The starting design is an antibody Fv that lays its CDR-H3 along a strand of a MADS-box domain-containing protein from Eucalyptus grandis.

Target: MGRGKIVIRRIDNTTSRQVTFSKRRNGLLKKARELAILCDAEVGVVIFSSTGKLYDFASSSMSKVIERYDKLKEETDQSASPMAELKVLSTLPIF

Starting design: VH: QVQLVQSGAEVKKPGASVKVSCKASGYSFSKSLIHWVRQAPGQGLEWMGTIRLKLGSTNYAQKFQGRVSMTRDTSTSTVYMELSSLRYEDTAVYYCARINPVIIDGIVIISLTKMEYWGQGTLVTVSS VL: QSVLTQPASVSGSPGQSITISCTGTSSDILSDSDVSWYQQHPGKAPKLMIYENSKRSSGVSSRFSGSKSGNTASLTISGLQAEDEADYYCFSYLSNNRQVFGGGTKLTVL

Structure prediction before any mutation:
């Protein structure tokens, strides 16, 4: 029974891709909201669409989610090689 | 009403820096996204970069990487664009332009090309 | 040189319809990306006319319409009037976070 799995591939038809994006985006953001409320989780989701839209959601605020993540990275960097961790920090842009 | 008021015209020498301010009035300053756009005399519009005001995060056009810095001061509702190592070809009118987000069910939605509000422009002249 | 190509100039007589095109220099540039259109009169800041390919900005006349088909976006102005004489720019957000204006089109009303 190794068959029946859905193959995930890039959708080539632009209209179908945009319709699928909207449906999958809505489902993802619904799950993120539910996870935050039901499980008291700190959640942040950021989506950039191919059409030039930004969607974001945060259980508290995106600023707080990002700040909490950045604070943890700073603590990790101080306990690890500065050169390697500096590369990681410099390559994690906030959009 | 949303208004964007920019600092006055400046004359700079090659190699200097310039810092243009853009002061927003009206509601929801911290939720906005600001583009900076320039226009050399007789030329078209050129996108320079973007700052998201709440996070302070930036995205610069590759042409300006290393020379441009965009910052904000939320206490004064002001955004700044600083361009360093000025050249004669940097002579232009510099605009700030604002995009307002739409919030639906706690989701922030930004149409990244929808520059609805524009500052009056700031002429920067680079001259010996 | 922009990756969005516009004609340098377009002209029309009052009452006519004209169309300004915005085409990606490679066939996939605008296939997904939404296009906005800006009008600029001499000495003034640009004004948003159309966003998301075909949506009019608040207060923009219904004489202005936009469309996008494949790699080409179009701005159409019907019932051409003297005040429509201006420069027009398309603008798009590309998939690699690159945001770009077209080269601009000077519209002359004869």
């Amino acid at each position: 029974m190794g068959r029946g799995k859905i193959v995930i591939r890039r959708i080539d038809n632009t209209t179908s891709r945009q319709v699928t994006f909207s449906k999958r985006r809505n489902g993802l953001l619904k799950k993120a909201r539910e996870l935050a409320i039901l499980c008291d989780a700190e959640v942040g989701v950021v989506i950039f669409s191919s059409t030039g839209k930004l969607y974001d959601f945060a259980s508290s605020s995106m600023s707080k989610v990002i700040e909490r993540y950045d604070k943890l990275k700073e603590e990790t960097d101080q306990s690890a090689s500065p050169m390697a961790e500096l590369k990681v920090l410099s390559t994690l842009p906030i959009f | 009403q949303v208004q964007l008021v920019q600092s006055g015209a400046e004359v700079k020498k090659p190699g200097a820096s310039v810092k243009v301010s853009c002061k927003a009035s009206g509601y929801s300053f911290s939720k906005s996204l600001i583009h900076w756009v320039r226009q050399a005399p007789g030329q078209g519009l050129e996108w320079m970069g973007t700052i998201r005001l709440k996070l302070g995060s930036t995205n610069y056009a590759q042409k300006f990487q290393g020379r441009v810095s965009m910052t904000r001061d939320t206490s004064t509702s002001t955004v700044y664009m600083e361009l360093s190592s000025l050249r004669y070809e940097d002579t232009a009118v510099y605009y700030c332009a604002r995009i307002n987000p739409v919030i639906i069910d706690g989701i922030v939605i930004i149409s990244l090309t929808k520059m609805e509000y524009w500052g009056q422009g700031t002429l920067v002249t680079v001259s010996s | 040189q922009s990756v969005l190509t516009q004609p340098a100039s377009v002209s029309g007589s009052p009452g006519q319809s004209i169309t300004i095109s915005c085409t990606g220099t490679s066939s996939d540039i605008l296939s997904d990306s939404d296009v906005s259109w800006y009008q600029q009169h001499p000495g003034k800041a640009p004004k948003l006319m159309i966003y998301e390919n075909s949506k009019r900005s608040s207060g923009v006349s219904s004489r202005f319409s936009g469309s996008k088909s494949g790699n080409t976006a179009s701005l159409t102005i019907s019932g051409l009037q003297a005040e429509d004489e201006a420069d027009y720019y398309c603008f798009s957000y590309l998939s690699n976070n690159r945001q770009v204006f077209g080269g601009g089109t000077k519209l002359t009303v004869l």

All structures and changes in binding described here come from calculation, and none from experiment. Numbering runs sequentially along each chain. Binder residues are marked VH or VL, and unmarked residues belong to the target.

In CDR-H3, VH Val108, VH Ile110 and VH Leu112 pair their backbones with target Asp56, Leu54 and Gly52, much as a strand joins a sheet. From CDR-H2, VH Arg52 forms a salt bridge with Asp56, and VH Leu55 rests on the helix at Met62. The light chain covers more polar ground, where VL Asp32 pairs with Arg17 and VL Glu52 with Lys53. Each candidate is made from, and compared with, the baseline: the best design so far.

What does VH I110N + L112Y do to the starting design?

Prediction: It ranks far worse and is dropped. The candidate cannot be placed reliably on the target, so its contacts are unknown. The original side chains cover Leu54 and Phe48, and polar groups probably suit that greasy surface poorly, though neither substitution can be blamed alone.

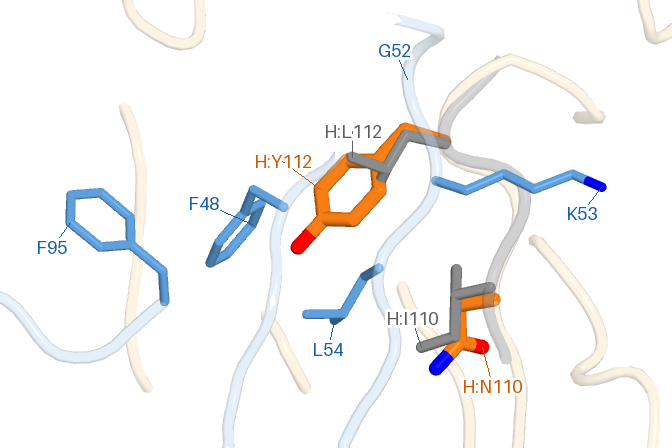
VH I110N + L112Y is laid onto the earlier pose near Phe48 and Leu54, with old side chains gray, new ones orange and target residues blue. Each close-up shows one of several predicted models, with close polar atoms joined by dashes; the text goes by what most predictions agree on, which may be fewer bonds.

How does VH D105S fare?

Prediction: It ranks about the same, and the baseline stays. The hydrogen bond to Arg33 comes from the binder's backbone, so serine preserves it. Added contacts with Ile66 and Tyr55 elsewhere bring no clear benefit.

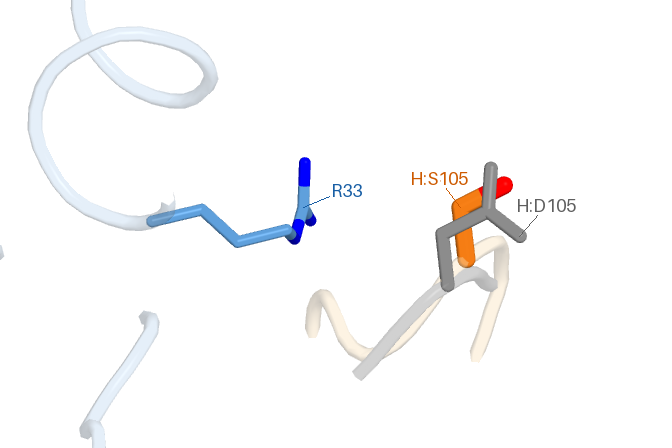
VH D105S is shown beside Arg33.

What follows from VH I110W?

Prediction: This substitution is expected to enhance affinity, and it enters the baseline. Tryptophan keeps the backbone bond and side-chain contact with Leu54, and its broad ring also reaches Asp56. Elsewhere VH Asn59 meets Phe95, and the Ile66 and Tyr55 contacts appear again. Fuller coverage of the strand plausibly explains the gain.

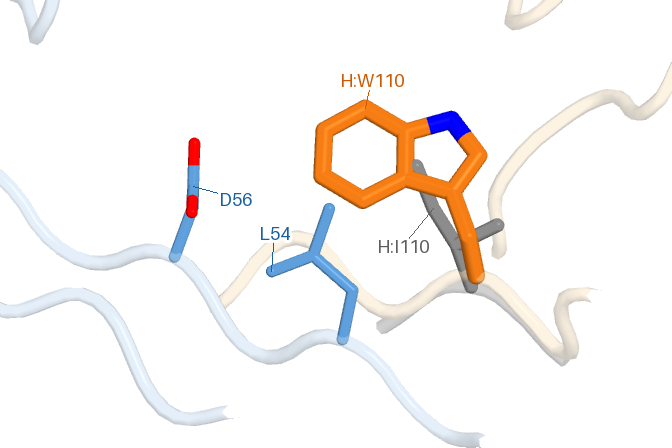
VH I110W is shown with Leu54 and Asp56.

What is the effect of VH T50A, in CDR-H2?

Prediction: The calculation disfavors it, so threonine stays. Both residues touch Phe95, and the contacts do not explain the difference.

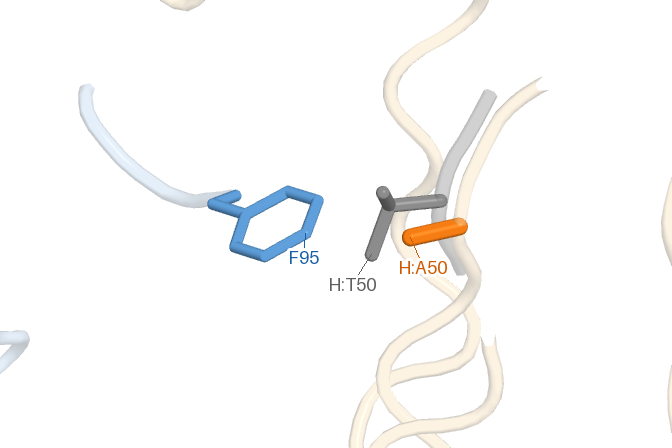
VH T50A is shown next to Phe95.

How does VH L33I + T50I + N59V, together with VL S33H, compare?

Prediction: It is a poorer predicted binder and is set aside. VL His33 gains a hydrogen bond to the Ser50 backbone, VL Asp32 shifts its packing from Ser50 to Thr14, and VH position 33 stays marginal. VH positions 50 and 59 both lose their hold on Phe95, which may outweigh the new bond.

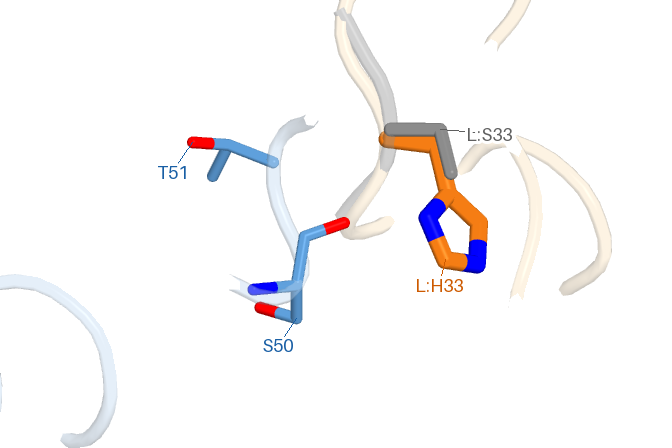
VL S33H is shown with Ser50 and Thr51.

Where does VH I107V + S111D rank?

Prediction: It ranks better, and both substitutions are carried forward. Valine lies against Leu29 and Tyr55 as isoleucine does, and VH Asp111 only grazes Gly52 and Lys53. The new contact is a salt bridge elsewhere, from VL Asp34 to Lys53. More negative charge around that lysine may help, but the two substitutions are not separated.

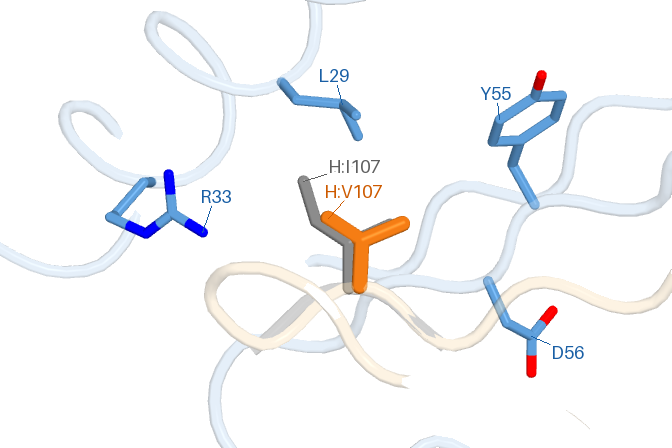
VH I107V is shown among Leu29, Arg33, Tyr55 and Asp56.

What happens with VH K54S + G106D + L112F and VL D34Y?

Prediction: The candidate is favored by the calculation and becomes the baseline. Where glycine offers almost no contact, VH Asp106 forms a salt bridge with Arg33 and leans on Phe57. VH Phe112 keeps the backbone bond to Gly52 and extends its hydrophobic reach from Phe48 and Leu54 to Phe95.

VL Tyr34 trades a salt bridge with Lys53 for packing against it, and VH Asp111 and VL Glu52 also close in on that lysine. VH Ser54 gives up only a glancing contact. The CDR-H3 changes look the likeliest contributors, although neither is isolated.

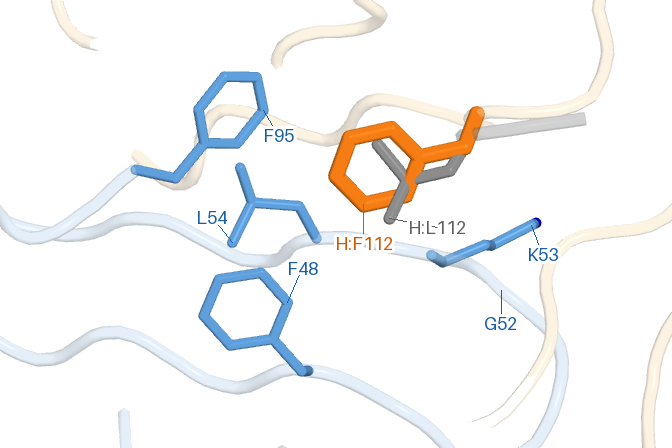
VH L112F is shown with Phe48, Gly52, Leu54 and Phe95.

What comes of pairing VH R52I with VL Y34W?

Prediction: The pair is expected to reduce affinity and is not kept. VL Trp34 reproduces the tyrosine's contacts with Thr51 and Lys53. VH Ile52, however, loses the salt bridge to Asp56 and only brushes Phe95, making it the more probable cause.

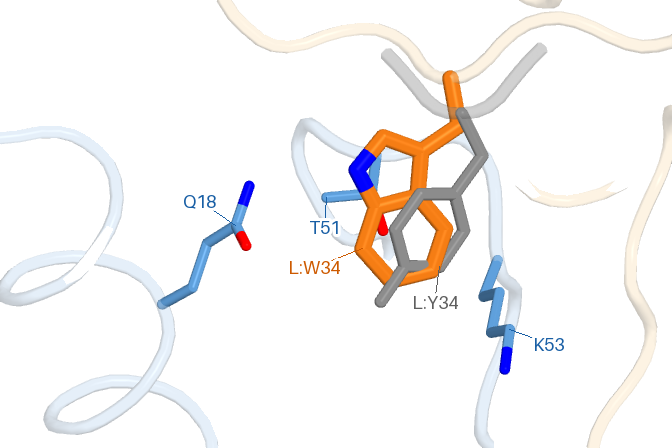
VL Y34W is shown near Gln18, Thr51 and Lys53.

How does VH R52L + D106W + F112T perform with VL D32L?

Prediction: It ranks far worse, leaving the baseline unchanged. The salt bridges to Asp56, Arg33 and Arg17 all disappear. VH Thr112 holds Gly52 but no longer covers Phe48, Leu54 or Phe95, and VL Tyr34 loses its backbone bond to Thr51. VH Trp106 spreads over the helix around Leu29 and both leucines find contacts, yet this new packing apparently cannot replace what is lost.

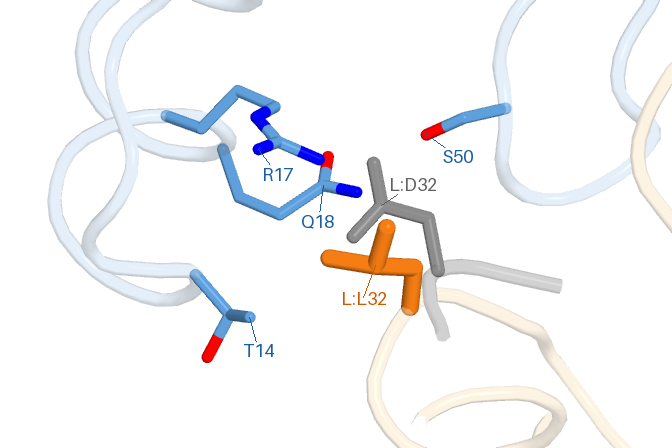
VL D32L is shown with Thr14, Arg17, Gln18 and Ser50.

What does VH L55F + D106M do?

Prediction: It gives a much poorer predicted binder and is discarded. Methionine still touches Phe57 but has no charge to pair with Arg33. VH Phe55 stays on Met62 and Ser63 while losing Ile66, so the larger side chain does not reach more of this helix. Either loss could matter.

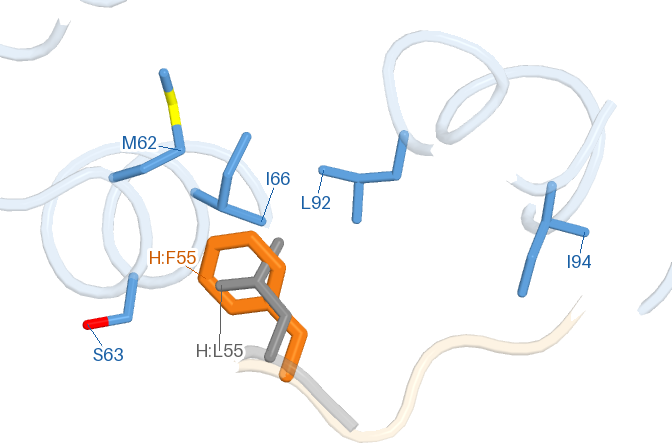
VH L55F is shown beside Met62, Ser63 and Ile66.

What is the result of VH L33T + I109L + F112N with VL D32I?

Prediction: The calculation strongly disfavors it, and the baseline stands. No dependable model of the complex emerges, so only the old contacts offer clues. Asparagine is a poor stand-in for a ring among hydrophobic residues, and isoleucine cannot supply the polar bonds that VL Asp32 makes to Arg17, Gln18 and Ser50.

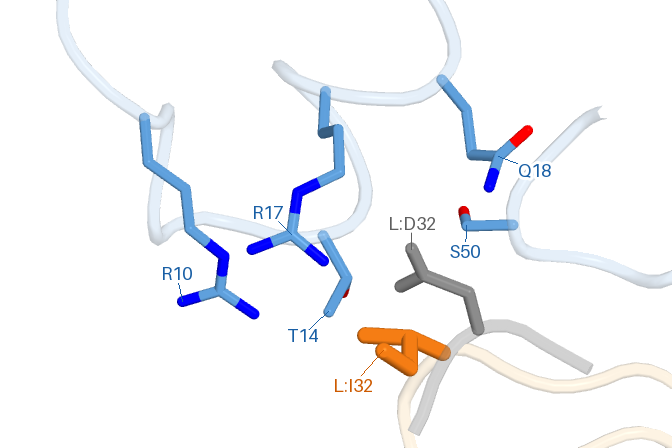
VL D32I is shown near Thr14, Arg17, Gln18 and Ser50.

How does VH R52I + D111S compare?

Prediction: It ranks worse and is not adopted. The Asp56 salt bridge is lost again. VH Ser111 still touches Lys53, but VL Tyr34 and VL Glu52 no longer pack against it. Every candidate lacking VH Arg52 falls behind, which suggests that its charge matters, though other substitutions always accompany its loss.

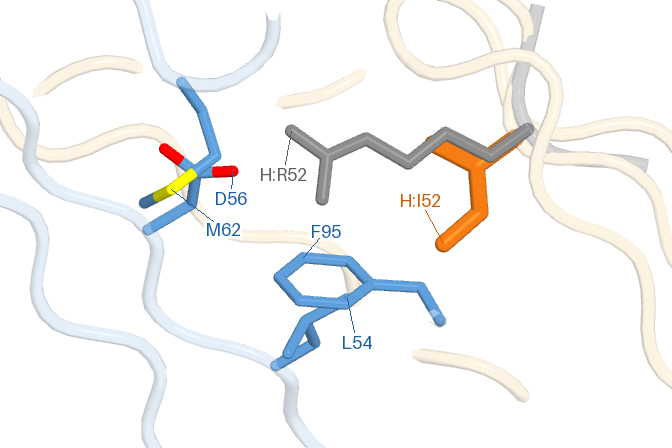
VH R52I is shown with Leu54, Asp56, Met62 and Phe95.

What about VH F112H combined with VL E52S?

Prediction: This combination is expected to reduce affinity greatly and is rejected. Histidine hydrogen-bonds to Gly52 and touches Leu54, but loses Phe48 and Phe95, so a smaller, more polar ring seems insufficient. VL Ser52 also gives up the salt bridge to Lys53, which may share the blame.

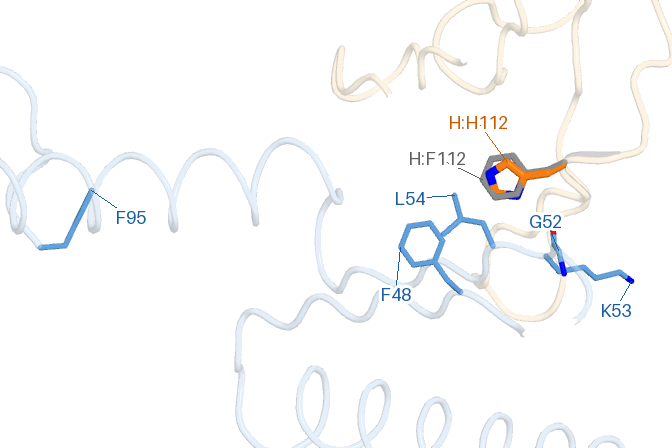
VH F112H is shown among Phe48, Gly52, Leu54 and Phe95.

Where does VL Y34R + Y93R stand?

Prediction: It ranks far worse, and both tyrosines stay. The arginines keep the contacts with Thr51 and Gly52, but Lys53 loses its packing with VL position 34 and VH Asp111, and VH Phe112 slips off Phe95. Added positive charge near Lys53 plausibly unsettles this region.

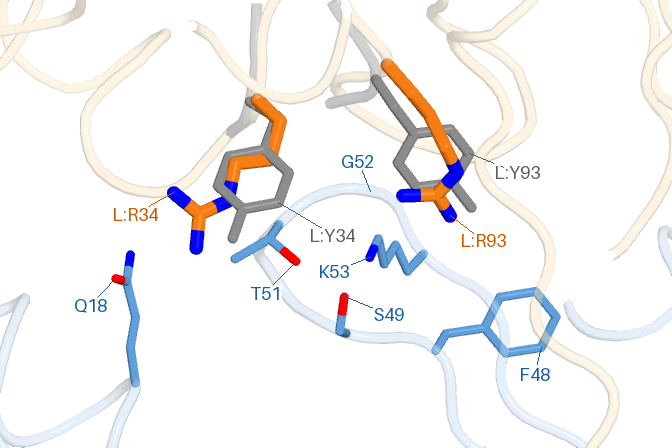
VL Y34R + Y93R is shown around Thr51, Gly52 and Lys53.

What does the reversion VL Y34D do on its own?

Prediction: Expected affinity is about unchanged, and the baseline keeps tyrosine. Aspartate retains the Thr51 contacts and replaces packing on Lys53 with a salt bridge. The two ways of engaging the lysine seem comparable, which implies that VL D34Y contributes little to the earlier gain.

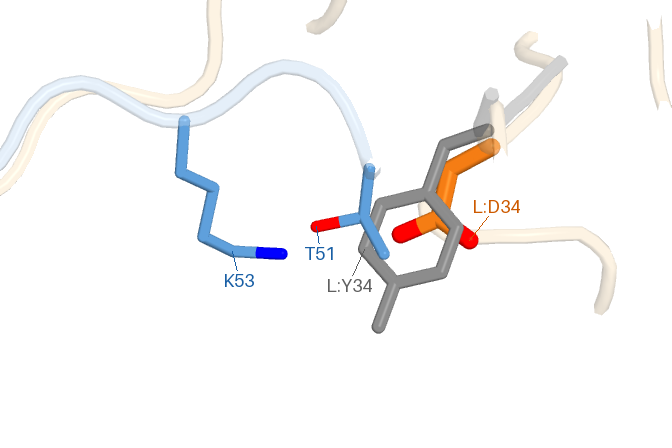
VL Y34D is shown with Thr51 and Lys53.

How does VL S31K fare?

Prediction: The calculation neither favors nor disfavors it, and serine stays. The serine only skims Thr14 and Arg17. Lysine brings a like charge close to Arg10 and Arg17 at no evident cost, perhaps because a flexible side chain at the rim can turn toward solvent.

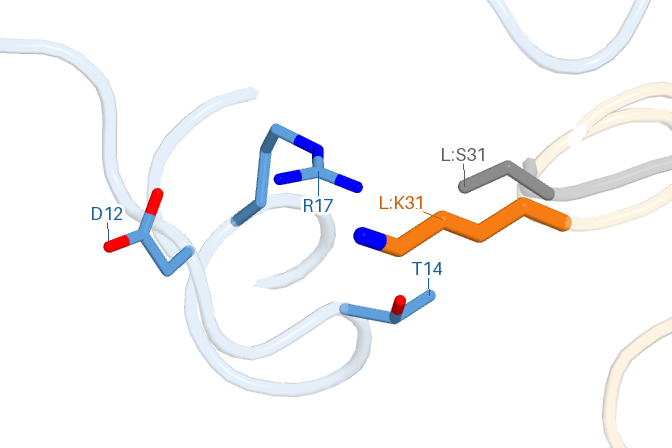
VL S31K is shown near Asp12, Thr14 and Arg17.

The best design overall carries VH K54S + G106D + I107V + I110W + S111D + L112F and VL D34Y. It ranks far better than the start, and its interface is modelled with confidence.

Final design: VH: QVQLVQSGAEVKKPGASVKVSCKASGYSFSKSLIHWVRQAPGQGLEWMGTIRLSLGSTNYAQKFQGRVSMTRDTSTSTVYMELSSLRYEDTAVYYCARINPVIIDDVVIWDFTKMEYWGQGTLVTVSS VL: QSVLTQPASVSGSPGQSITISCTGTSSDILSDSYVSWYQQHPGKAPKLMIYENSKRSSGVSSRFSGSKSGNTASLTISGLQAEDEADYYCFSYLSNNRQVFGGGTKLTVL

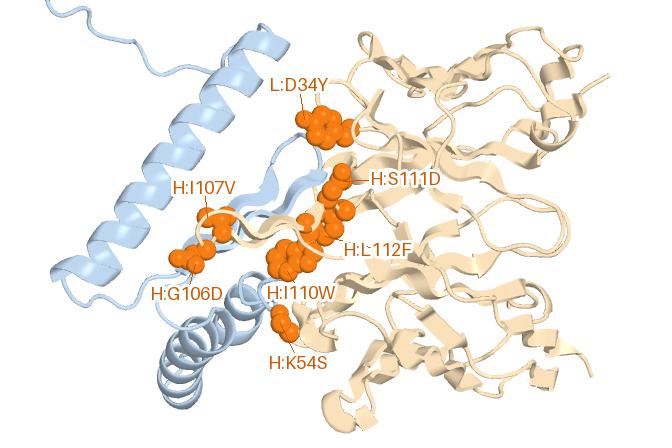
The whole final complex is shown with the target pale blue, the binder pale orange and side chains that differ from the start as orange spheres.

Against this target, the predictions favor a CDR-H3 that pairs its backbone with Gly52, Leu54 and Asp56 and covers the adjoining surface with large hydrophobic rings. Tryptophan at VH 110 has the most direct support, while phenylalanine at VH 112, spanning Phe48, Leu54 and Phe95, is supported only in combinations. Around this core they favor keeping VH Leu55 on the Met62 helix, and VH Thr50 and VH Asn59 near Phe95.

They also favor complementary charges: arginine at VH 52 for Asp56, and acidic residues at VH 106 for Arg33, VL 32 for Arg17, and VL 52 and possibly VH 111 for Lys53. VL 34 accepts tyrosine or aspartate, and VH 105 and VL 31 tolerate the substitutions tried. Judging mostly from combined substitutions, the things to avoid are polar replacements at VH 110 or VH 112, arginines beside Lys53, and trading the salt bridges to Asp56, Arg33 or Arg17 for hydrophobic bulk.